The target was a bacterial DNA-binding transcriptional regulator of the ArsR family. Its binding site was largely helical, running along the C-terminal part of the chain and taking in a few residues near the N-terminus.

Target sequence: MDDALRAVADPTRRAIMELVRDGERSAGELARNFPGISRPAVSQHLRVLADAGLVDVRRDGNRRLYALRPEGLDDAAGFIERMWSAQLRRLKEAVENE

The starting design was an 83-residue minibinder with three helices: FSLDLKSASPKELKEKILLIIEAAEGGGPFEAFDGLKQVLAELPPDDPIAEFLSDAIEIGEAFLALLAIIYGEDFEEEEEEDQ

Modelled complex:
């Protein structure tokens, strides 16, 4: 399964992406927006987003700053659009073979 | 789409799926997504087509969510109307 699809499916990760859309944030700054989620859990969400190519990470002294990666967002949108088209074709074929 | 789906037979639901896909080929993926969800809600859960619909809906949700992040400003304001 593609990493981008899984990364975008989670509502917390979508909220994180919205928070960093307009600027860089540290994991600590992001965690303040999710008081019901532990700091390590927020860091894990960020790792999933970075592994999927949706955020960049930059070191700033002893902390990491996360920002949306515009090229990664475009790539993910194109990939998921192709998955959507392929799944519609599979669905059509499944219905027609009934 | 949804007007006749409440009592539609499985055959009628599948014919509706084909119409929805044809419309999506015309460049209306947003409408196709909503129509497929309505069909899934009426389809027997053990129908083999249900898995294909579920997969399509999951992919469509991810797609729409990503577009919302990329474009950001549109959804709530349009939903609340223009005024």
């Amino acid at each position: 399964m593609d990493d981008a699809l899984r990364a975008v499916a989670d509502p917390t990760r979508r909220a994180i992406m919205e928070l960093v859309r307009d600027g860089e944030r540290s994991a600590g700054e992001l965690a303040r927006n999710f008081p019901g989620i532990s700091r390590p859990a927020v860091s894990q969400h960020l790792r999933v987003l970075a592994d999927a190519g949706l955020v960049d990470v930059r070191r700033d002294g002893n902390r990491r700053l996360y920002a949306l990666r515009p090229e990664g967002l475009d790539d993910a949108a194109g990939f998921i659009e192709r998955m959507w088209s392929a799944q519609l074709r599979r669905l059509k074929e499944a219905v027609e073979n009934e | 789409f949804s007007l006749d789906l409440k009592s539609a037979s499985p055959k009628e639901l599948k014919e509706k799926i084909l119409l929805i896909i044809e419309a999506a080929e015309g460049g209306g993926p947003f409408e196709a997504f909503d129509g497929l969800k309505q069909v899934l809600a009426e389809l027997p859960p053990d129908d083999p087509i249900a898995e294909f619909l579920s997969d399509a809906i999951e992919i469509g949700e991810a797609f729409l969510a990503l577009l919302a992040i990329i474009y950001g400003e549109d959804f709530e304001e349009e939903e609340e109307e223009d005024q």

Each mutant was built on the best design so far, called the template, and compared with it. Mutations always refer to the binder. Every structure, gain, loss and unchanged result here was computed rather than measured.

## Mutant 1: Ala24→Tyr

Ala24→Tyr was predicted to leave binding about the same. In helix 1, alanine had only grazed the target's Leu88, whereas tyrosine rested against both Leu88 and Trp84. Binder Leu18 also reached target Glu96, and binder Ala56 gained a backbone hydrogen bond with target Trp84. These extra contacts brought no clear benefit, so the starting design remained the template.

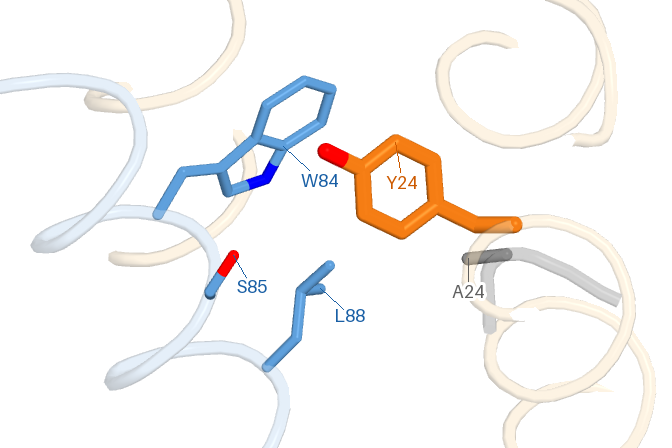
Ala24→Tyr, with the old side chain in gray, the new one in orange, and target Trp84, Ser85 and Leu88 in blue. The close-ups each come from a single predicted structure, whose polar contacts are dashed; the text counts only contacts that most of the models share.

## Mutant 2: Ala56→His

Ala56→His was predicted to destabilize the complex severely. This helix 3 alanine had lightly touched the target's Trp84 and Gln87, and with histidine the binder could not be placed reliably. A bulky, polar ring may not have fitted there, though there was no dependable structure to check. Alanine stayed.

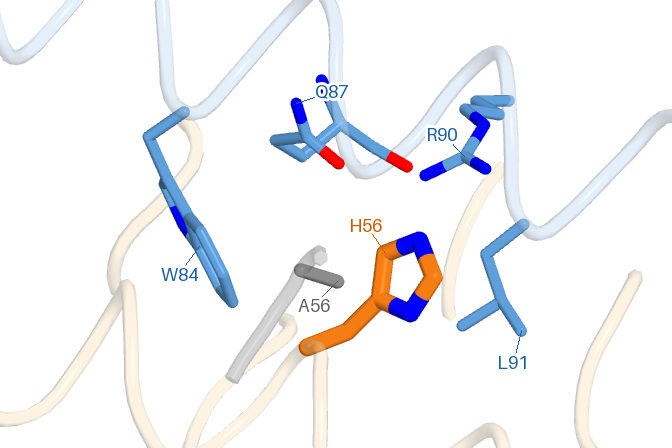
Ala56→His with target Trp84, Gln87, Arg90 and Leu91.

## Mutant 3: Ile21→Arg + Leu66→Phe

Together, Ile21→Arg + Leu66→Phe were predicted to impair binding greatly. In helix 1, isoleucine had lain against the target's Leu91 and Lys92. Arginine traded Leu91 for Leu88 and put a positive charge near that lysine. In helix 3, phenylalanine kept leucine's contacts with target Val8, Ala76 and Ala77 and added Leu54, Leu73 and Ile80. Either misplaced charge or crowding could have been responsible, and neither mutation was kept.

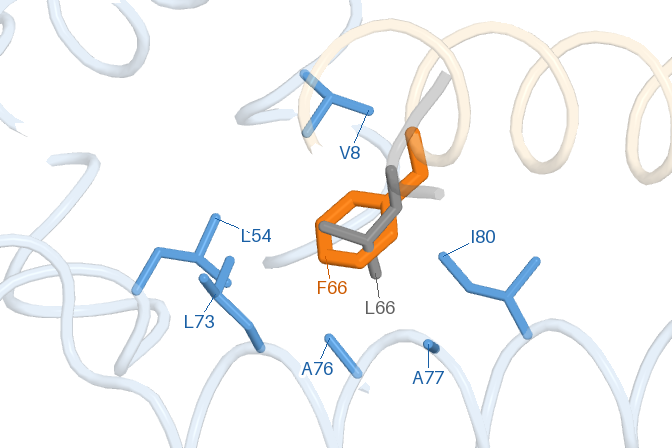
Leu66→Phe among target Val8, Leu54, Leu73, Ala76, Ala77 and Ile80.

## Mutant 4: Ala62→Leu + Glu73→Asp

Predicted binding hardly moved with Ala62→Leu + Glu73→Asp. The helix 3 alanine had skimmed the target's Leu5 and Val8, while leucine settled against Leu5 and Ala9. Meanwhile, binder Ala65 lost target Arg14, perhaps offsetting that gain. Binder position 73, in a loop, made no lasting contact with either acidic side chain. The template was unchanged.

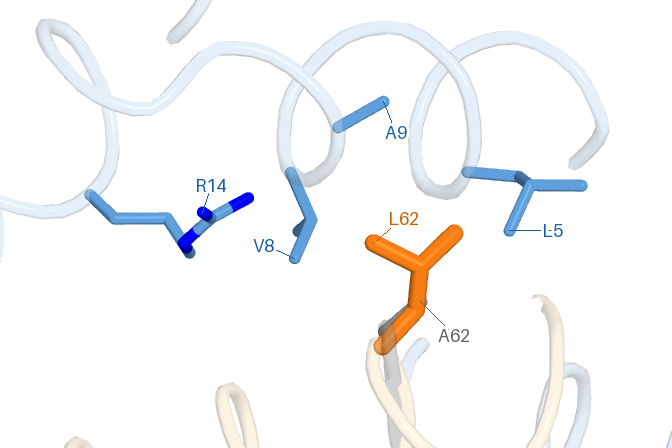
Ala62→Leu beside target Leu5, Val8, Ala9 and Arg14.

## Mutant 5: Phe63→Leu

Phe63→Leu was predicted to stabilize the complex. From helix 3, phenylalanine had met the target's Ile80 and Glu81, and leucine held both while adding Trp84. A smaller, branched hydrophobic side chain probably fitted beside the tryptophan more easily than a rigid ring did. This mutant became the template.

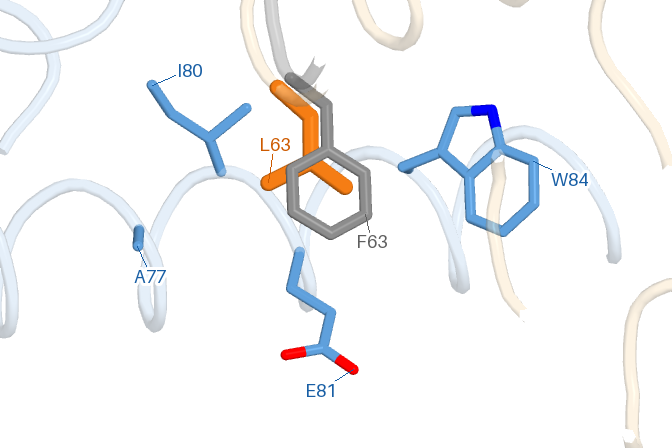
Phe63→Leu with target Ala77, Ile80, Glu81 and Trp84.

## Mutant 6: Lys14→Arg + Ile70→Arg

The pair Lys14→Arg + Ile70→Arg was predicted to improve binding. In helix 1, binder Arg14 preserved lysine's contact with target Val95 and its salt bridge to Glu98, and also leaned against that glutamate. In helix 3, binder Arg70 retained isoleucine's contact with target Leu73 and formed a new salt bridge to Asp74. Nearby, binder Leu63, Leu66 and Ile69 picked up target Ala77, Leu73 and Leu68, respectively.

Arginine can lay its carbon chain against a hydrophobic residue while its tip pairs with an acid, which plausibly suited both sites. The two effects were not separated, and both mutations were carried forward.

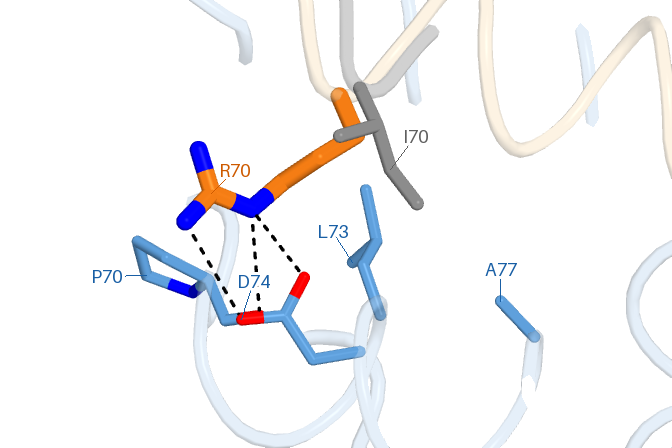
Ile70→Arg facing target Pro70, Leu73, Asp74 and Ala77.

## Mutant 7: Ala56→Ser

Ala56→Ser was predicted to impair binding. Alanine had brushed the target's Trp84, Gln87 and Leu88, and serine made similarly faint contact with Trp84, Gln87 and Leu91. The contacts explained little, but a hydroxyl may have been costly to bury in such hydrophobic surroundings. Along with the histidine result, this suggested a preference for a small, nonpolar residue. The template kept alanine.

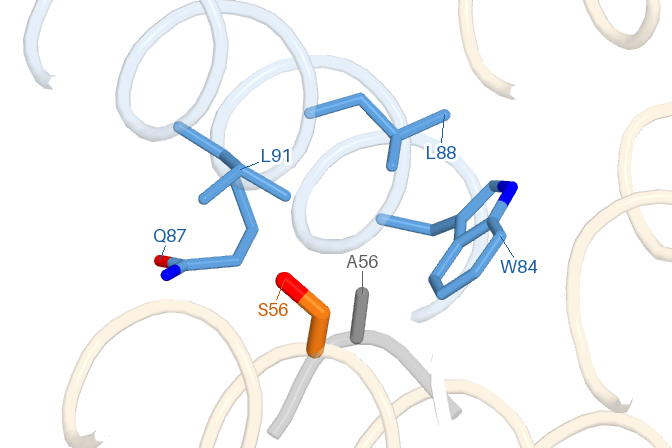
Ala56→Ser near target Trp84, Gln87, Leu88 and Leu91.

## Mutant 8: Ala56→Leu + Glu61→Tyr + Leu66→Asn

Combining Ala56→Leu + Glu61→Tyr + Leu66→Asn, all in helix 3, was predicted to destabilize the complex sharply. Leucine pressed on the target's Trp84, Gln87 and Leu88, which alanine had only grazed, while binder position 61 had no consistent partner before or after. Asparagine kept target Leu73 and Ala77 but lost Val8 and Ala76. Crowding at binder position 56 and a polar amide at 66 were both possible causes. All three mutations were dropped.

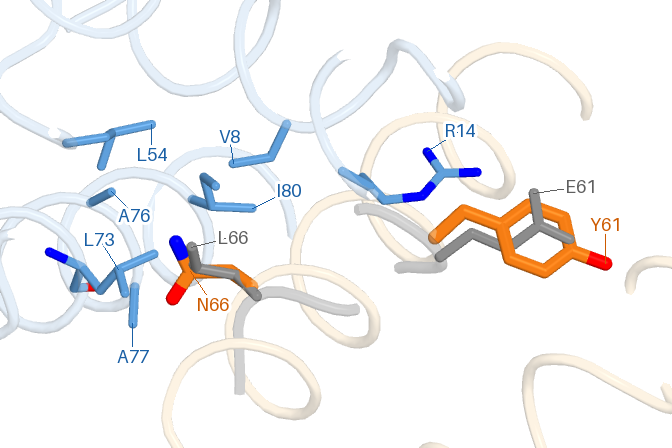
Leu66→Asn and Glu61→Tyr with target residues including Val8, Arg14, Leu73, Ala76 and Ala77.

## Mutant 9: Arg70→Thr

Arg70→Thr was predicted to destabilize the complex. Arginine had rested on the target's Leu73 and paired with Asp74, but the short, neutral threonine scarcely reached either. Binder Leu66 and Ile69 also lost target Leu73, and binder Leu63 shifted from target Ala77 to Trp84. This single change suggested that arginine's reach and charge mattered, and it stayed in the template.

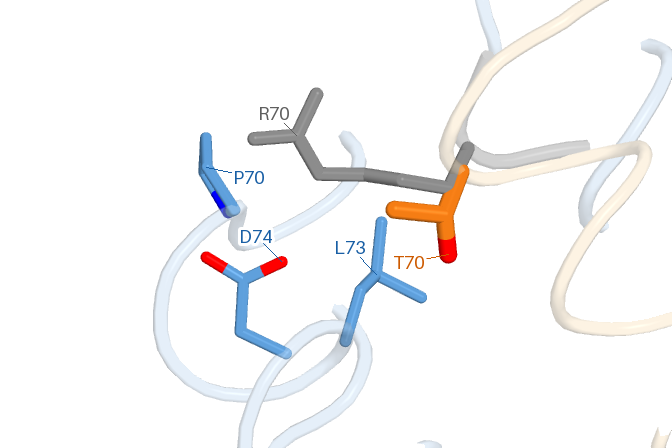
Arg70→Thr beside target Pro70, Leu73 and Asp74.

## Mutant 10: Phe52→Tyr + Arg70→Ala + Phe75→Met

The set Phe52→Tyr + Arg70→Ala + Phe75→Met was predicted to impair binding. In helix 3, tyrosine reproduced phenylalanine's backbone hydrogen bond with target Gln87 and its contacts with Arg90, Leu91 and Ala94. Binder loop position 75 remained without a steady partner. Alanine still touched target Leu73 but could not pair with Asp74, and binder Leu66 and Ile69 lost contacts too. The resemblance to the threonine mutant made arginine's removal the likeliest cause. None of the three was adopted.

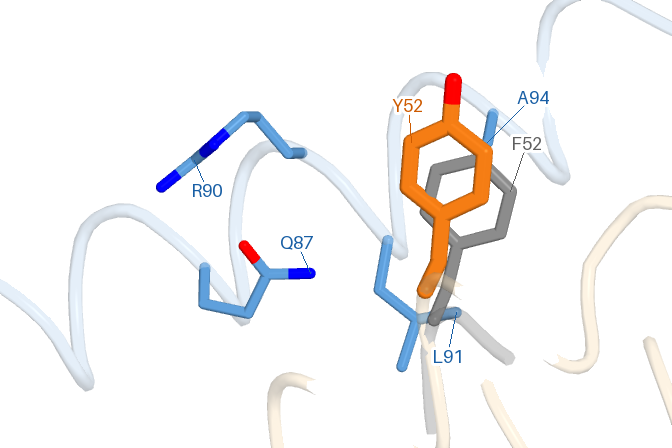
Phe52→Tyr with target Gln87, Arg90, Leu91 and Ala94.

## Mutant 11: Ile21→Met + Leu66→Met

Ile21→Met + Leu66→Met was predicted to impair binding severely. Binder Met21 held the target's Leu88 and Lys92 but gave up Leu91, while binder Met66 exchanged target Leu73 for Ile80. A backbone hydrogen bond between binder Ile69 and target Arg21 also disappeared. Methionine is hydrophobic too, so shape or flexibility may have mattered. As in mutant 3, the two positions changed together and blame could not be assigned. The template stood.

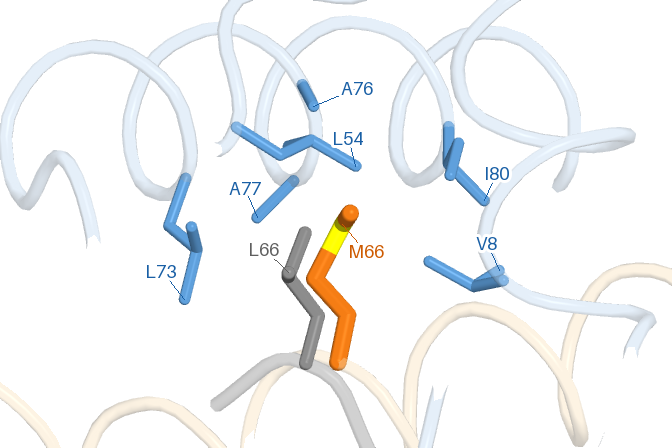
Leu66→Met among target Val8, Leu54, Leu73, Ala76, Ala77 and Ile80.

## Mutant 12: Arg70→Pro

Arg70→Pro was predicted to destabilize the complex greatly. The contact with target Leu73 and the salt bridge to Asp74 vanished, and proline met the target's Arg21 instead. Binder Leu66 also came away from target Val8. Proline lacks the backbone NH used in helical hydrogen bonds, so it may have distorted the end of helix 3 as well as removing the charge. Arginine was retained.

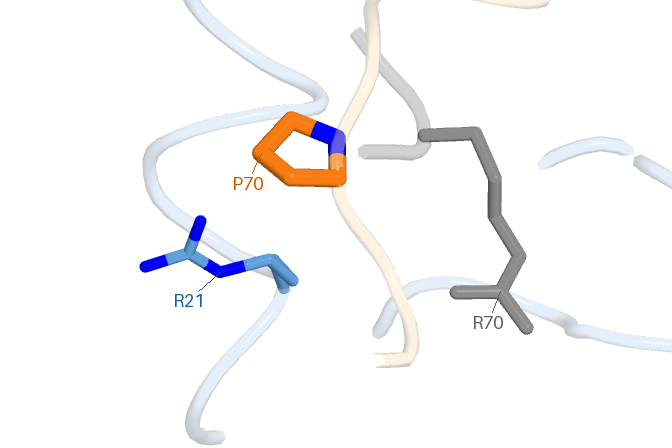
Arg70→Pro near target Arg21, with the old binder laid onto the new pose.

## Mutant 13: Ala68→Tyr

Ala68→Tyr had little effect on predicted binding. Alanine had made no lasting contact from this helix 3 position, and tyrosine only skimmed the target's Glu18 and Arg21, while binder Ile69 lost target Leu73. The ring probably lay too far toward the rim to bury much surface, and it was not carried forward.

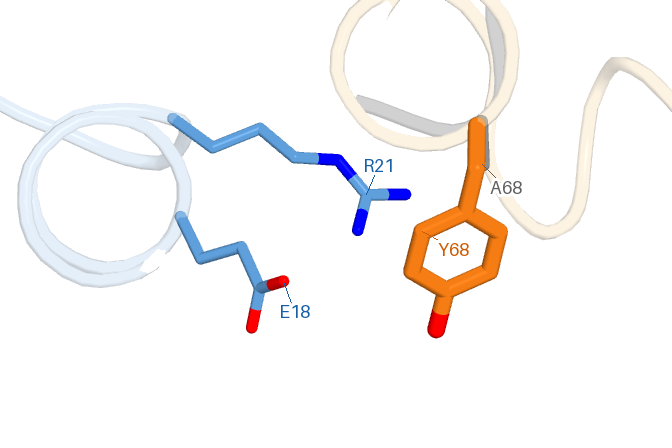
Ala68→Tyr beside target Glu18 and Arg21.

## Mutant 14: Phe33→Val + Asp55→Leu + Leu63→Gln

With Phe33→Val + Asp55→Leu + Leu63→Gln, the complex was predicted to be about as stable as before. Valine in helix 2 sat against target Trp84, which phenylalanine had hardly reached, and leucine in helix 3 kept aspartate's contact with target Gln87. Glutamine retained target Glu81 but lost Ala77 and Ile80, and binder Ile49 lost target Ala94. Gains and losses may have cancelled, and the template stayed as it was.

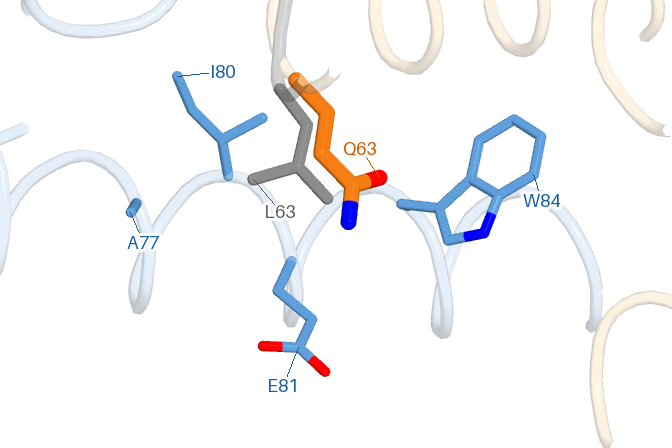
Leu63→Gln with target Ala77, Ile80, Glu81 and Trp84.

## Mutant 15: Leu66→Ser + Ala68→Val

Leu66→Ser + Ala68→Val left predicted binding essentially unchanged. Leucine had nestled among the target's Val8, Leu73, Ala76 and Ala77, a patch that serine only brushed. Valine, unlike alanine, just reached target Arg21. Among other shifts, binder Glu61 gained a salt bridge to target Arg14, which may have compensated. Neither mutation was kept, but the result cautioned against blaming position 66 alone for the earlier large losses.

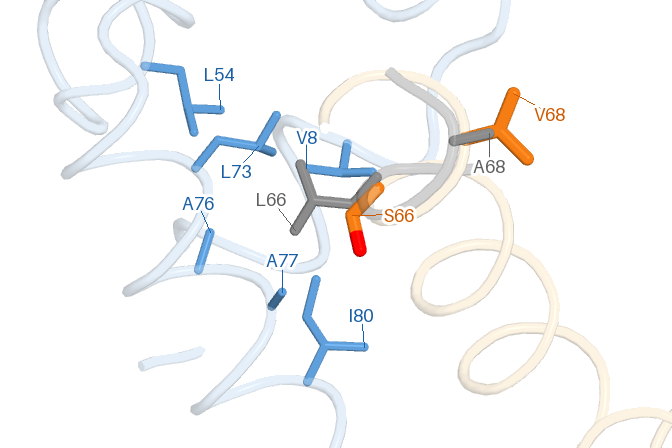
Leu66→Ser and Ala68→Val with target Val8, Leu54, Leu73, Ala76, Ala77 and Ile80.

## Mutant 16: Phe33→Tyr + Glu51→Pro + Asp55→Lys

Phe33→Tyr + Glu51→Pro + Asp55→Lys was predicted to improve binding. Tyrosine grazed target Trp84 as phenylalanine had, binder position 51 in helix 3 still had no steady partner, and lysine took over aspartate's contact with target Gln87. Elsewhere, binder Glu61 gained a salt bridge to target Arg14 and binder Leu63 regained target Trp84, while binder Ile69 lost target Leu73.

The direct contacts did not explain the improvement, and both gains had also appeared in the neutral mutant 15. A subtle helix shift or the binder's reduced negative charge might have helped. All three mutations entered the template, with none individually credited.

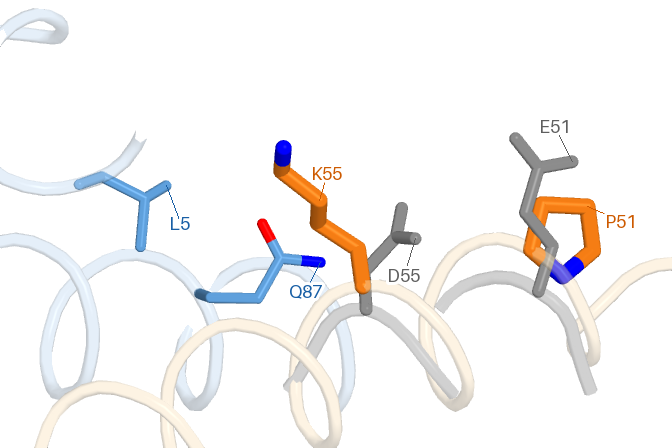
Asp55→Lys and Glu51→Pro with target Leu5 and Gln87.

## The resulting design and what the target favored

The best design was mutant 16, carrying Lys14→Arg + Phe33→Tyr + Glu51→Pro + Asp55→Lys + Phe63→Leu + Ile70→Arg. Together these were predicted to improve binding greatly over the start, and the interface was modelled with confidence.

Final sequence: FSLDLKSASPKELREKILLIIEAAEGGGPFEAYDGLKQVLAELPPDDPIAPFLSKAIEIGEALLALLAIRYGEDFEEEEEEDQ

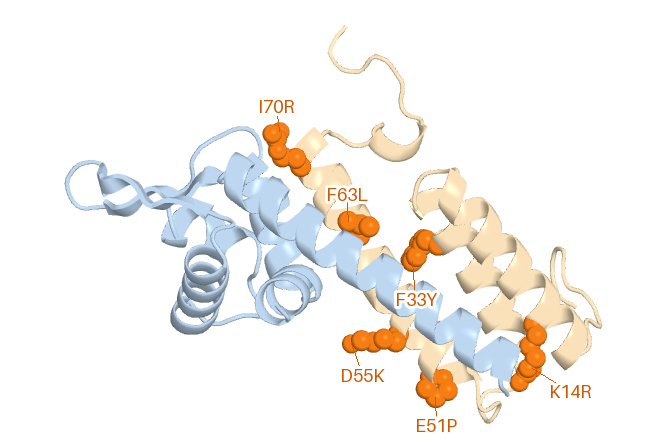
The whole final complex, with the target in pale blue, the binder in pale orange, and side chains that differ from the start as orange spheres.

The predictions favored a hydrophobic binder face with positive charge at both ends. Binder Ile17, Leu18, Ile21, Leu36, Ile49, Phe52 and Leu53 covered the target around Leu91 and Val95. Binder Pro29, Ala32, Ile59 and Leu63 surrounded target Trp84, with leucine preferred to phenylalanine at 63. Binder Leu66 and Ile69 extended the face toward target Val8, Met17 and Leu73. Many of these positions were never varied, so their roles rested on modelled contacts alone.

Around that core, the favored design paired binder Arg14 with target Glu98, binder Glu61 with target Arg14, and binder Arg70 with target Asp74. Of these, the long, positive side chain at 70 had the strongest support.

The predictions argued against short residues or proline at binder position 70, and against anything larger or more polar than alanine at 56. Replacing binder Ile21 and Leu66 together was also costly, while extra bulk at 24, 62 or 68 brought no clear gain. Side chains that fitted the available space and met a complementary charge were favored over those that simply touched more of the target.